# Mutating a nanobody against a Trm112 family protein

Target, a Trm112 family protein from Chloroflexota: MSIGPNTQRLLEEDLLRCPACVTDPERRQAEQDPGRLALVHDAWLVCQSPGCGRKYPIRNDIPVLLISEGDRYRDVSVENLGKP

Starting nanobody, numbered sequentially along the chain: QVQLVESGGGLVRTGGSLRLSCAASGSIVTIDVAKWYRQAPGLQREWIATIFLGRLDKYASSVEGRFTGSRENEETVYLYLNNLEPEDTAVYYCEVVIFENMEFYWGQGTQVTVSS

The two are predicted to dock like this:
Amino acid sequence: MSIGPNTQRLLEEDLLRCPACVTDPERRQAEQDPGRLALVHDAWLVCQSPGCGRKYPIRNDIPVLLISEGDRYRDVSVENLGKP
Amino acid sequence: QVQLVESGGGLVRTGGSLRLSCAASGSIVTIDVAKWYRQAPGLQREWIATIFLGRLDKYASSVEGRFTGSRENEETVYLYLNNLEPEDTAVYYCEVVIFENMEFYWGQGTQVTVSS
Repeated sequence: MSIGPNTQRLLEEDLLRCPACVTDPERRQAEQDPGRLALVHDAWLVCQSPGCGRKYPIRNDIPVLLISEGDRYRDVSVENLGKP
Repeated sequence: QVQLVESGGGLVRTGGSLRLSCAASGSIVTIDVAKWYRQAPGLQREWIATIFLGRLDKYASSVEGRFTGSRENEETVYLYLNNLEPEDTAVYYCEVVIFENMEFYWGQGTQVTVSS
């Protein structure tokens, strides 16, 4: 298991969202629940909003939910995501 | 240290309204998620609402349309209880999540009693 109990609980309760999408006025108007995230490779949270492409690493059981961090991996395909 | 205080409960008649408050204090505190639960005597705790920062709130079907969450600021979350019924009688709890440290905090609960 690569994620700890707090992160696991947040995922199970569907509480995490892409910070870029939830603060984007156009997405908030167009989508009822923007910025849903999917866990990939037990280490990455990948934004599911169309056109976003942001991915956030989980480091030391802390999802790094910063827009600047998500921007860093926008052009990295899910299959090429490495160690967070 | 983060301290969480719930308030706003009380005794109201059927059809009445209350505003519950869930307030956090500490150095630099942002409540990223506030979850509201209630527990009637002899029953299990029931999730009723999740209030987010910057996105649509979610509600259990039993309270949707009657209960509404809102925020005064990053440190205080409200839950407005409207059109109350005797079945809404319970202790109401707020659980908050602070993403900065990935910690969960519970309040002590506030009693809501709805009379016929």

All structures and changes in binding described here were predicted by computation, and none was checked by experiment.

## 1. G54->N and F104->G

Together, G54->N in CDR2 and F104->G in CDR3 were expected to reduce affinity. In the parent, G54 had grazed target V22 and R28, while F104 lay against target N6, R9 and L10. The variant could not be placed reliably. Removing the aromatic ring may have cost packing, but the two mutations were not separated.

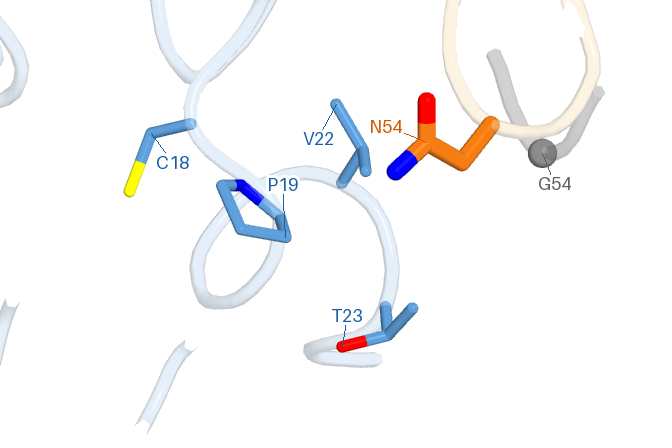
G54->N near target V22 and T23, overlaid on the parent's pose, with the old side chain gray, the new one orange and target residues blue. Each close-up shows one of several predicted models, with close polar atoms joined by dashes; the text goes by what most predictions agree on, which may be fewer bonds.

## 2. T50->L and K58->N

The predicted effect of T50->L and K58->N, both in CDR2, was negative. T50 had brushed target L15, and K58 had formed a salt bridge with target D14 despite lying near the positive R17 and R36. Neutral asparagine could not keep that ion pair, although the variant's placement was too uncertain to establish a cause.

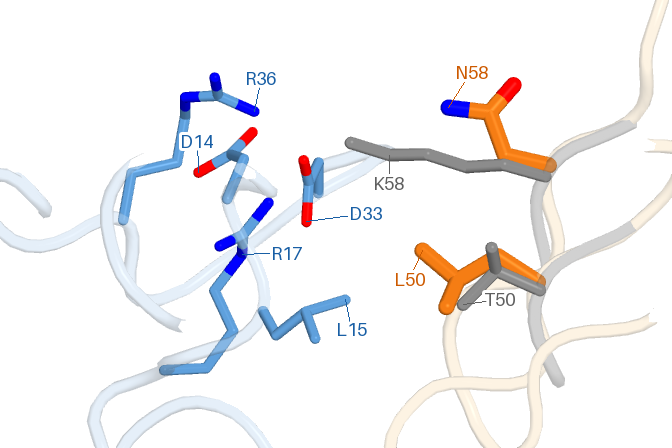
T50->L and K58->N, overlaid on the parent's pose, near target D14, L15, R17 and R36.

## 3. E95->H and F104->I

With E95->H and F104->I in CDR3, the modelled interaction got weaker. No dependable binding mode emerged. Histidine lacked the negative charge that had paired E95 with target R9, and isoleucine lacked the flat ring that had covered target N6, R9 and L10. Either loss could have mattered.

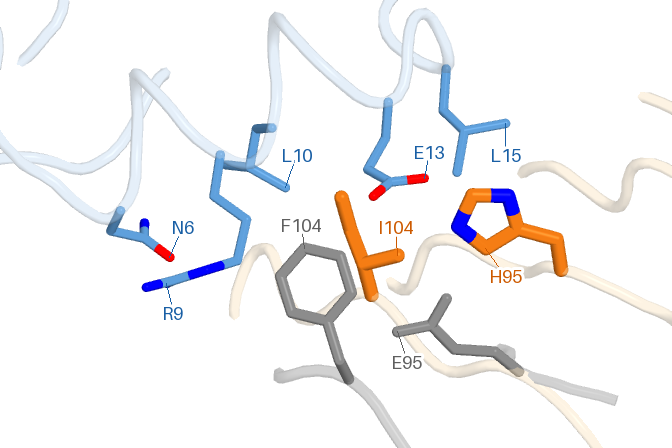
E95->H and F104->I beside target N6, R9 and L10.

## 4. F52->L and F104->W

Combining F52->L in CDR2 with F104->W in CDR3 left predicted affinity about the same, and the parent was retained. Leucine kept the contact of F52 with target L15. Tryptophan still covered target R9 and L10, trading N6 for L15. Both sites appeared to tolerate another sizeable hydrophobic residue.

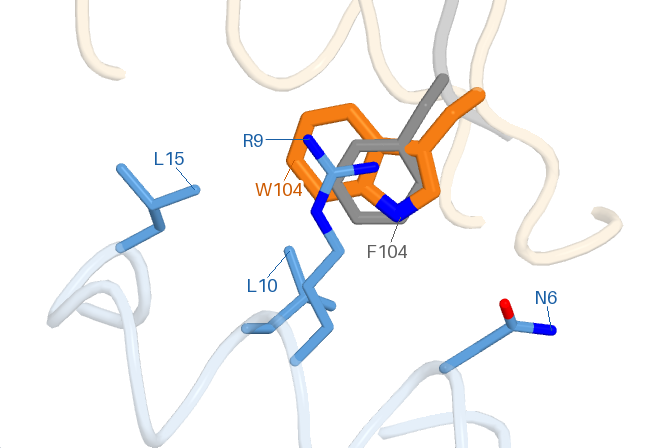
F104->W beside target N6, R9, L10 and L15.

## 5. L53->E and E103->R

L53->E in CDR2 and E103->R in CDR3 were computed to be favorable, and this variant became the parent. Neither original residue had touched the target consistently, and the new ones only skimmed it, E53 at V22 and R103 at N6. However, binder R55 gained a salt bridge with target D33, so the benefit may have been indirect.

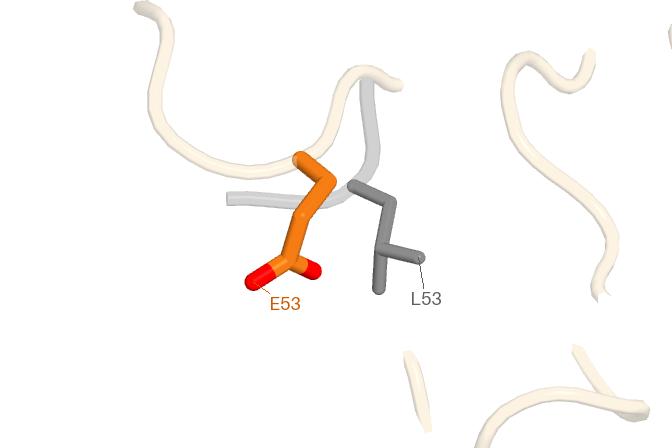
L53->E, with no target residue close enough to be drawn.

## 6. E95->S

E95->S in CDR3 was predicted to destabilize the complex greatly. Short, neutral serine could not replace the salt bridge to target R9, and the model no longer settled on a pose. This single mutation, consistent with the histidine variant, suggested that the ion pair anchored the interface.

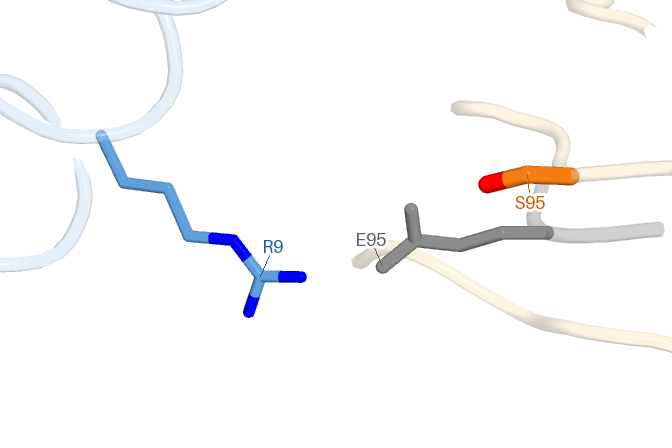
E95->S opposite target R9.

## 7. M102->A

M102->A in CDR3 was expected to enhance affinity greatly and was carried forward. Methionine had contacted target L10, L16, I62, P63 and L65, with a backbone hydrogen bond to N6. Alanine kept only I62, while binder F99 took over from V97 against target L10. A smaller side chain may have let the loop sit more comfortably, though the contacts alone did not explain so large a gain.

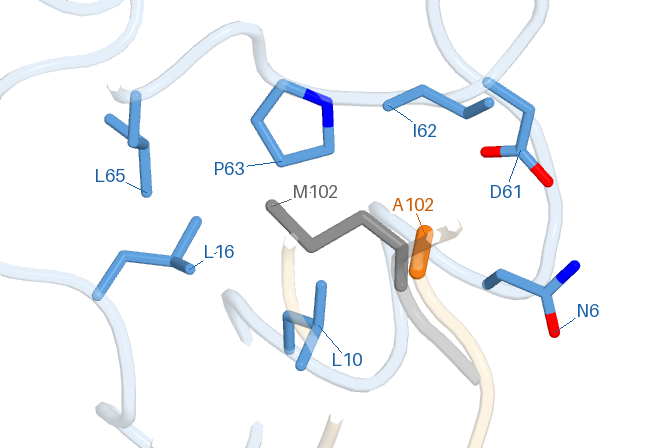
M102->A near target N6, L10, L16, I62, P63 and L65.

## 8. R103->N

The modelled interaction got weaker with R103->N in CDR3. Where arginine had only grazed target N6, asparagine hydrogen-bonded to it, as did the backbone of binder A102. Yet binder R55 lost its salt bridge with target D33, a distant loss that may have outweighed the local gains.

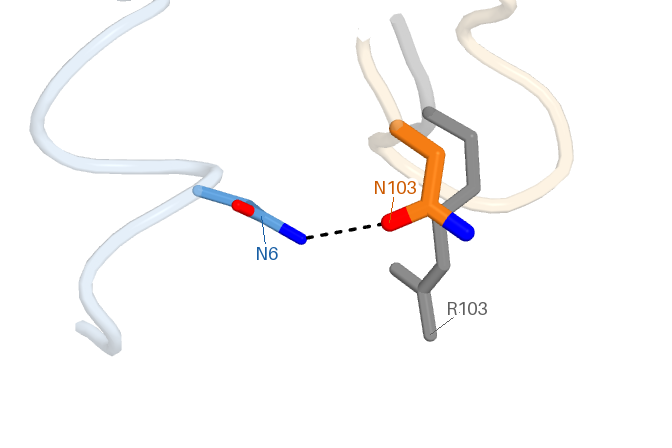
R103->N beside target N6.

## 9. R55->V

R55->V in CDR2 was computed to be unfavorable. Arginine had hydrogen-bonded to the backbone of target D14, paired with D33 and rested against R17 despite their like charges. Valine instead touched target V22, and binder K58 now lay near the positive target R17. A small hydrophobic contact was apparently a poor substitute for arginine's polar network.

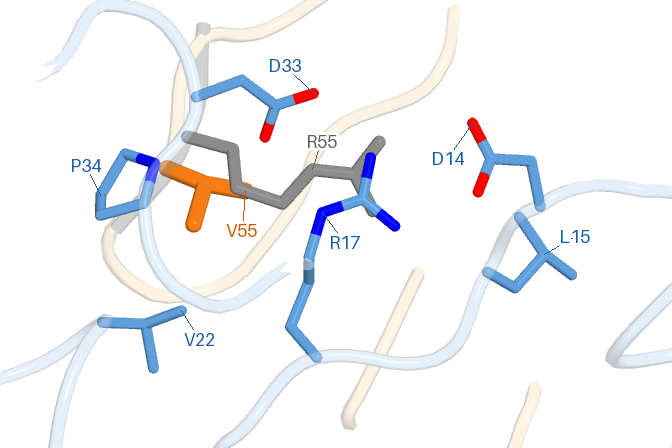
R55->V among target D14, R17, V22 and D33.

## 10. E53->T and R55->E

The CDR2 pair E53->T and R55->E was expected to reduce affinity. E53 had skimmed target V22 and T23, whereas threonine skimmed only V22. E55 lay against target R28, abandoning the contacts with D14, R17 and D33, as might follow from reversing a charge beside acidic residues. New packing by binder K35 on target L15, and by binder F52 and L56 on target R17, evidently did not compensate.

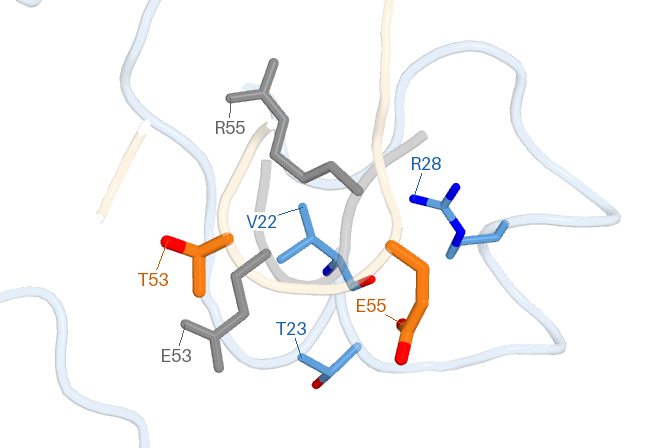
E53->T and R55->E near target V22, T23 and R28, with the parent overlaid on the new pose.

## 11. R55->K and R103->L

R55->K in CDR2 with R103->L in CDR3 had a strongly negative predicted effect. Lysine kept the charge but left arginine's partners, merely brushing target R28 and Q29. L103 grazed target N6 as before. Binder E53 and K58 gained salt bridges to target R28 and D14, respectively, and binder L56 met target D33. Position 55 may need arginine's branched hydrogen-bonding group as well as its charge, though L103 could have shared the blame.

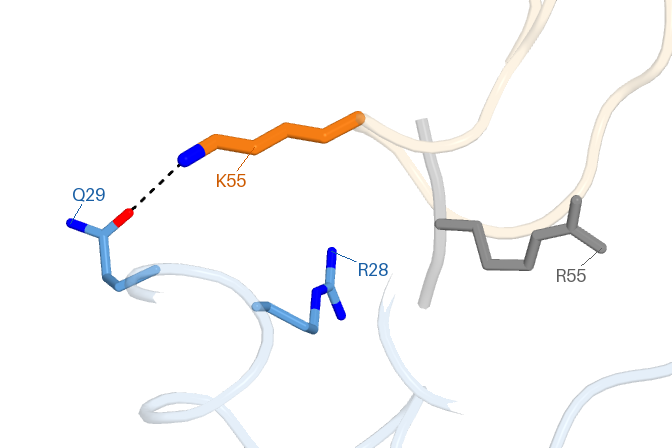
R55->K near target R28 and Q29, with the parent overlaid on the new pose.

## 12. A102->M and R103->E

Restoring the starting CDR3 residues through A102->M and R103->E made the modelled interaction much weaker. Methionine regained target L10, P63 and the backbone bond to N6, and E103 also hydrogen-bonded to N6. Binder V97 replaced F99 against target L10, while binder F104 moved from target L15 to N6. This agreed with variant 7 in favoring alanine despite its sparser contacts.

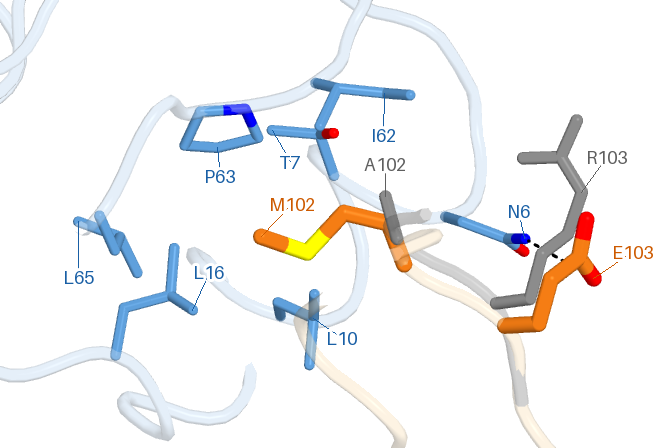
A102->M and R103->E near target N6, L10, I62 and P63.

## 13. E53->M and R103->N

E53->M in CDR2 and R103->N in CDR3 were predicted to destabilize the complex markedly. Methionine only skimmed target V22. N103 and the A102 backbone again bonded to target N6, but binder R55 lost its hydrogen bond to target D14. The decline exceeded that of R103->N alone, suggesting that glutamate was useful at 53 despite its faint contacts.

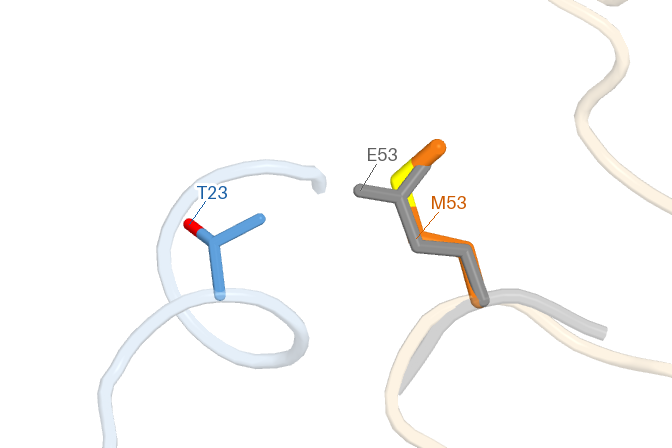
E53->M near target T23.

## 14. E53->Y and R103->N

Pairing E53->Y with R103->N was computed to be highly unfavorable. Tyrosine pressed more firmly on target V22 than glutamate had, but the binder shifted. N103 made no lasting contact, and binder R55 lost target D14 and R17. Bulk at 53 may have pulled CDR2 away from more useful partners.

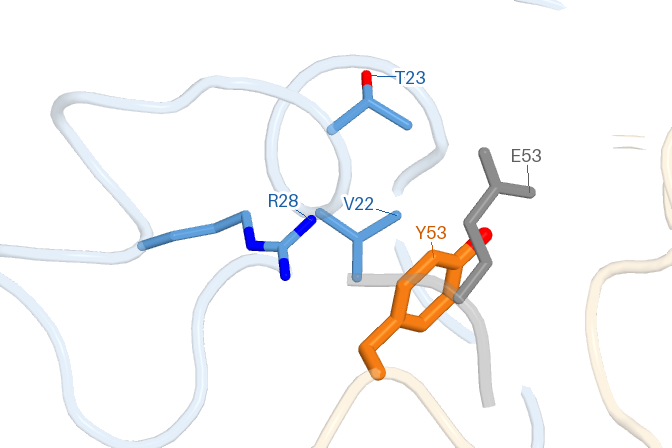
E53->Y near target V22, T23 and R28.

## 15. N101->H and R103->H

Two CDR3 mutations, N101->H and R103->H, were expected to reduce affinity sharply. N101 and R103 had lightly touched target I62 and N6, respectively, and neither histidine held a contact. Such small losses did not account for the size of the decline.

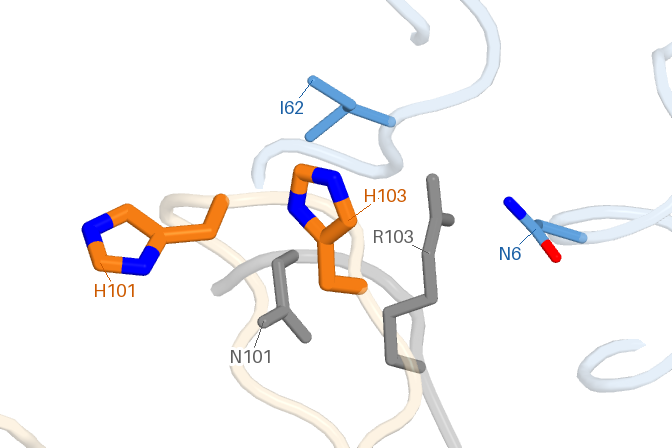
N101->H and R103->H near target N6 and I62.

## 16. V33->L

For V33->L in CDR1, the predicted effect was strongly negative. Valine had rested on target L15, but leucine reached L10 and the binder moved. Binder T50 and L56 now met target L15, and binder F52 met L16. Meanwhile, binder R55 lost target D14 and R17, and binder F99 lost L10. The longer side chain seemed to disturb a close fit.

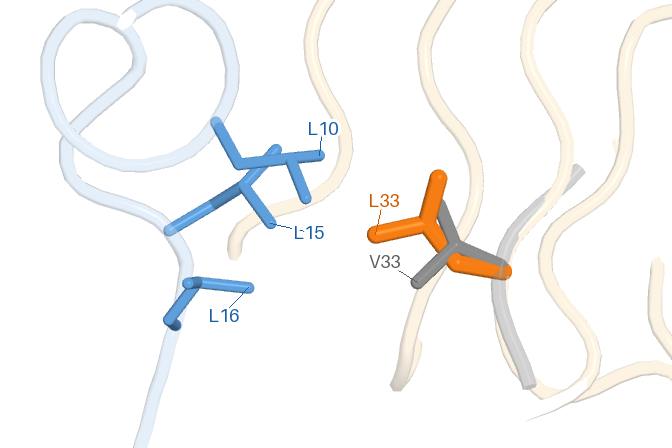
V33->L near target L10, L15 and L16, with the parent overlaid on the new pose.

## 17. G54->W and F99->L

G54->W in CDR2 with F99->L in CDR3 was predicted to stabilize the complex, and both were kept. Glycine had only grazed target V22, R28 and P34, whereas tryptophan lay against V22, T23 and R28. L99 retained target L10 but gave up the contacts of F99 with L16 and L65. The broad indole ring plausibly supplied useful packing, although neither mutation was tried alone.

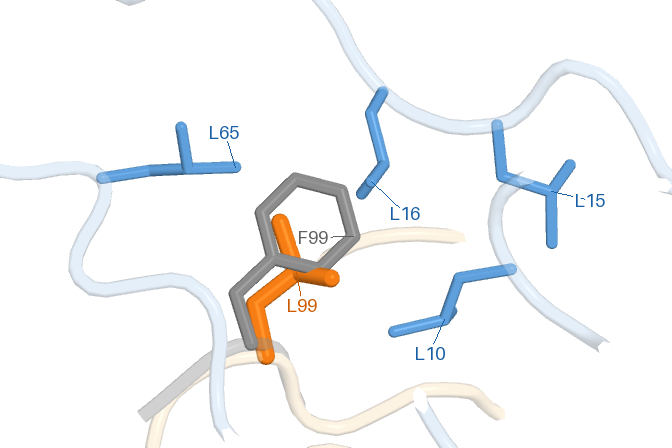
F99->L near target L10, L15, L16 and L65.

## What the predictions favor

Variant 17 was the best overall, carrying L53->E, G54->W, F99->L, M102->A and E103->R. Its interface was modelled with confidence, and its predicted affinity was far better than that of the starting nanobody.

Final sequence: QVQLVESGGGLVRTGGSLRLSCAASGSIVTIDVAKWYRQAPGLQREWIATIFEWRLDKYASSVEGRFTGSRENEETVYLYLNNLEPEDTAVYYCEVVILENARFYWGQGTQVTVSS

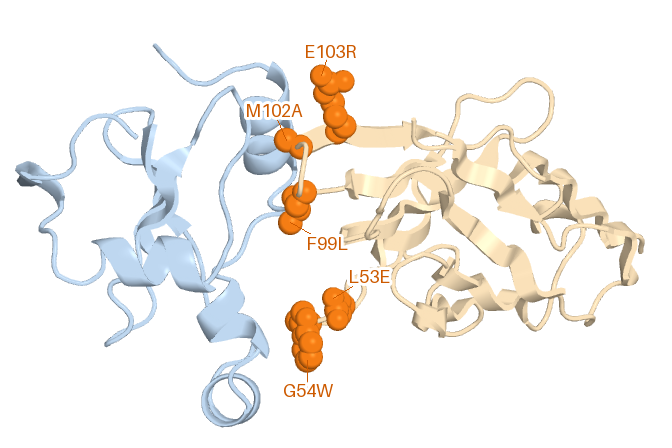
The final complex, with the target pale blue, the binder pale orange and side chains that differ from the start shown as orange spheres.

The predictions favored a hydrophobic core flanked by specific polar partners. Binder F52, L99 and F104 covered target L10 and L15, with leucine at 52 and tryptophan at 104 tolerated together. A small residue suited binder position 102, against target I62, and the best design placed a large aromatic at 54, over target V22, T23 and R28.

Among polar residues, the models favored acidic E95 opposite target R9 and arginine at 55, reaching target R17 and the D14 backbone. Binder K35 paired with target E13 but was never varied. E53 and R103 appeared worth keeping despite little direct contact.

The predictions argued against removing the charge at binder position 95, replacing R55, lengthening V33 to leucine or restoring methionine at 102. They also discouraged chasing hydrogen bonds to target N6 from position 103, which appeared only in variants with weaker predicted binding.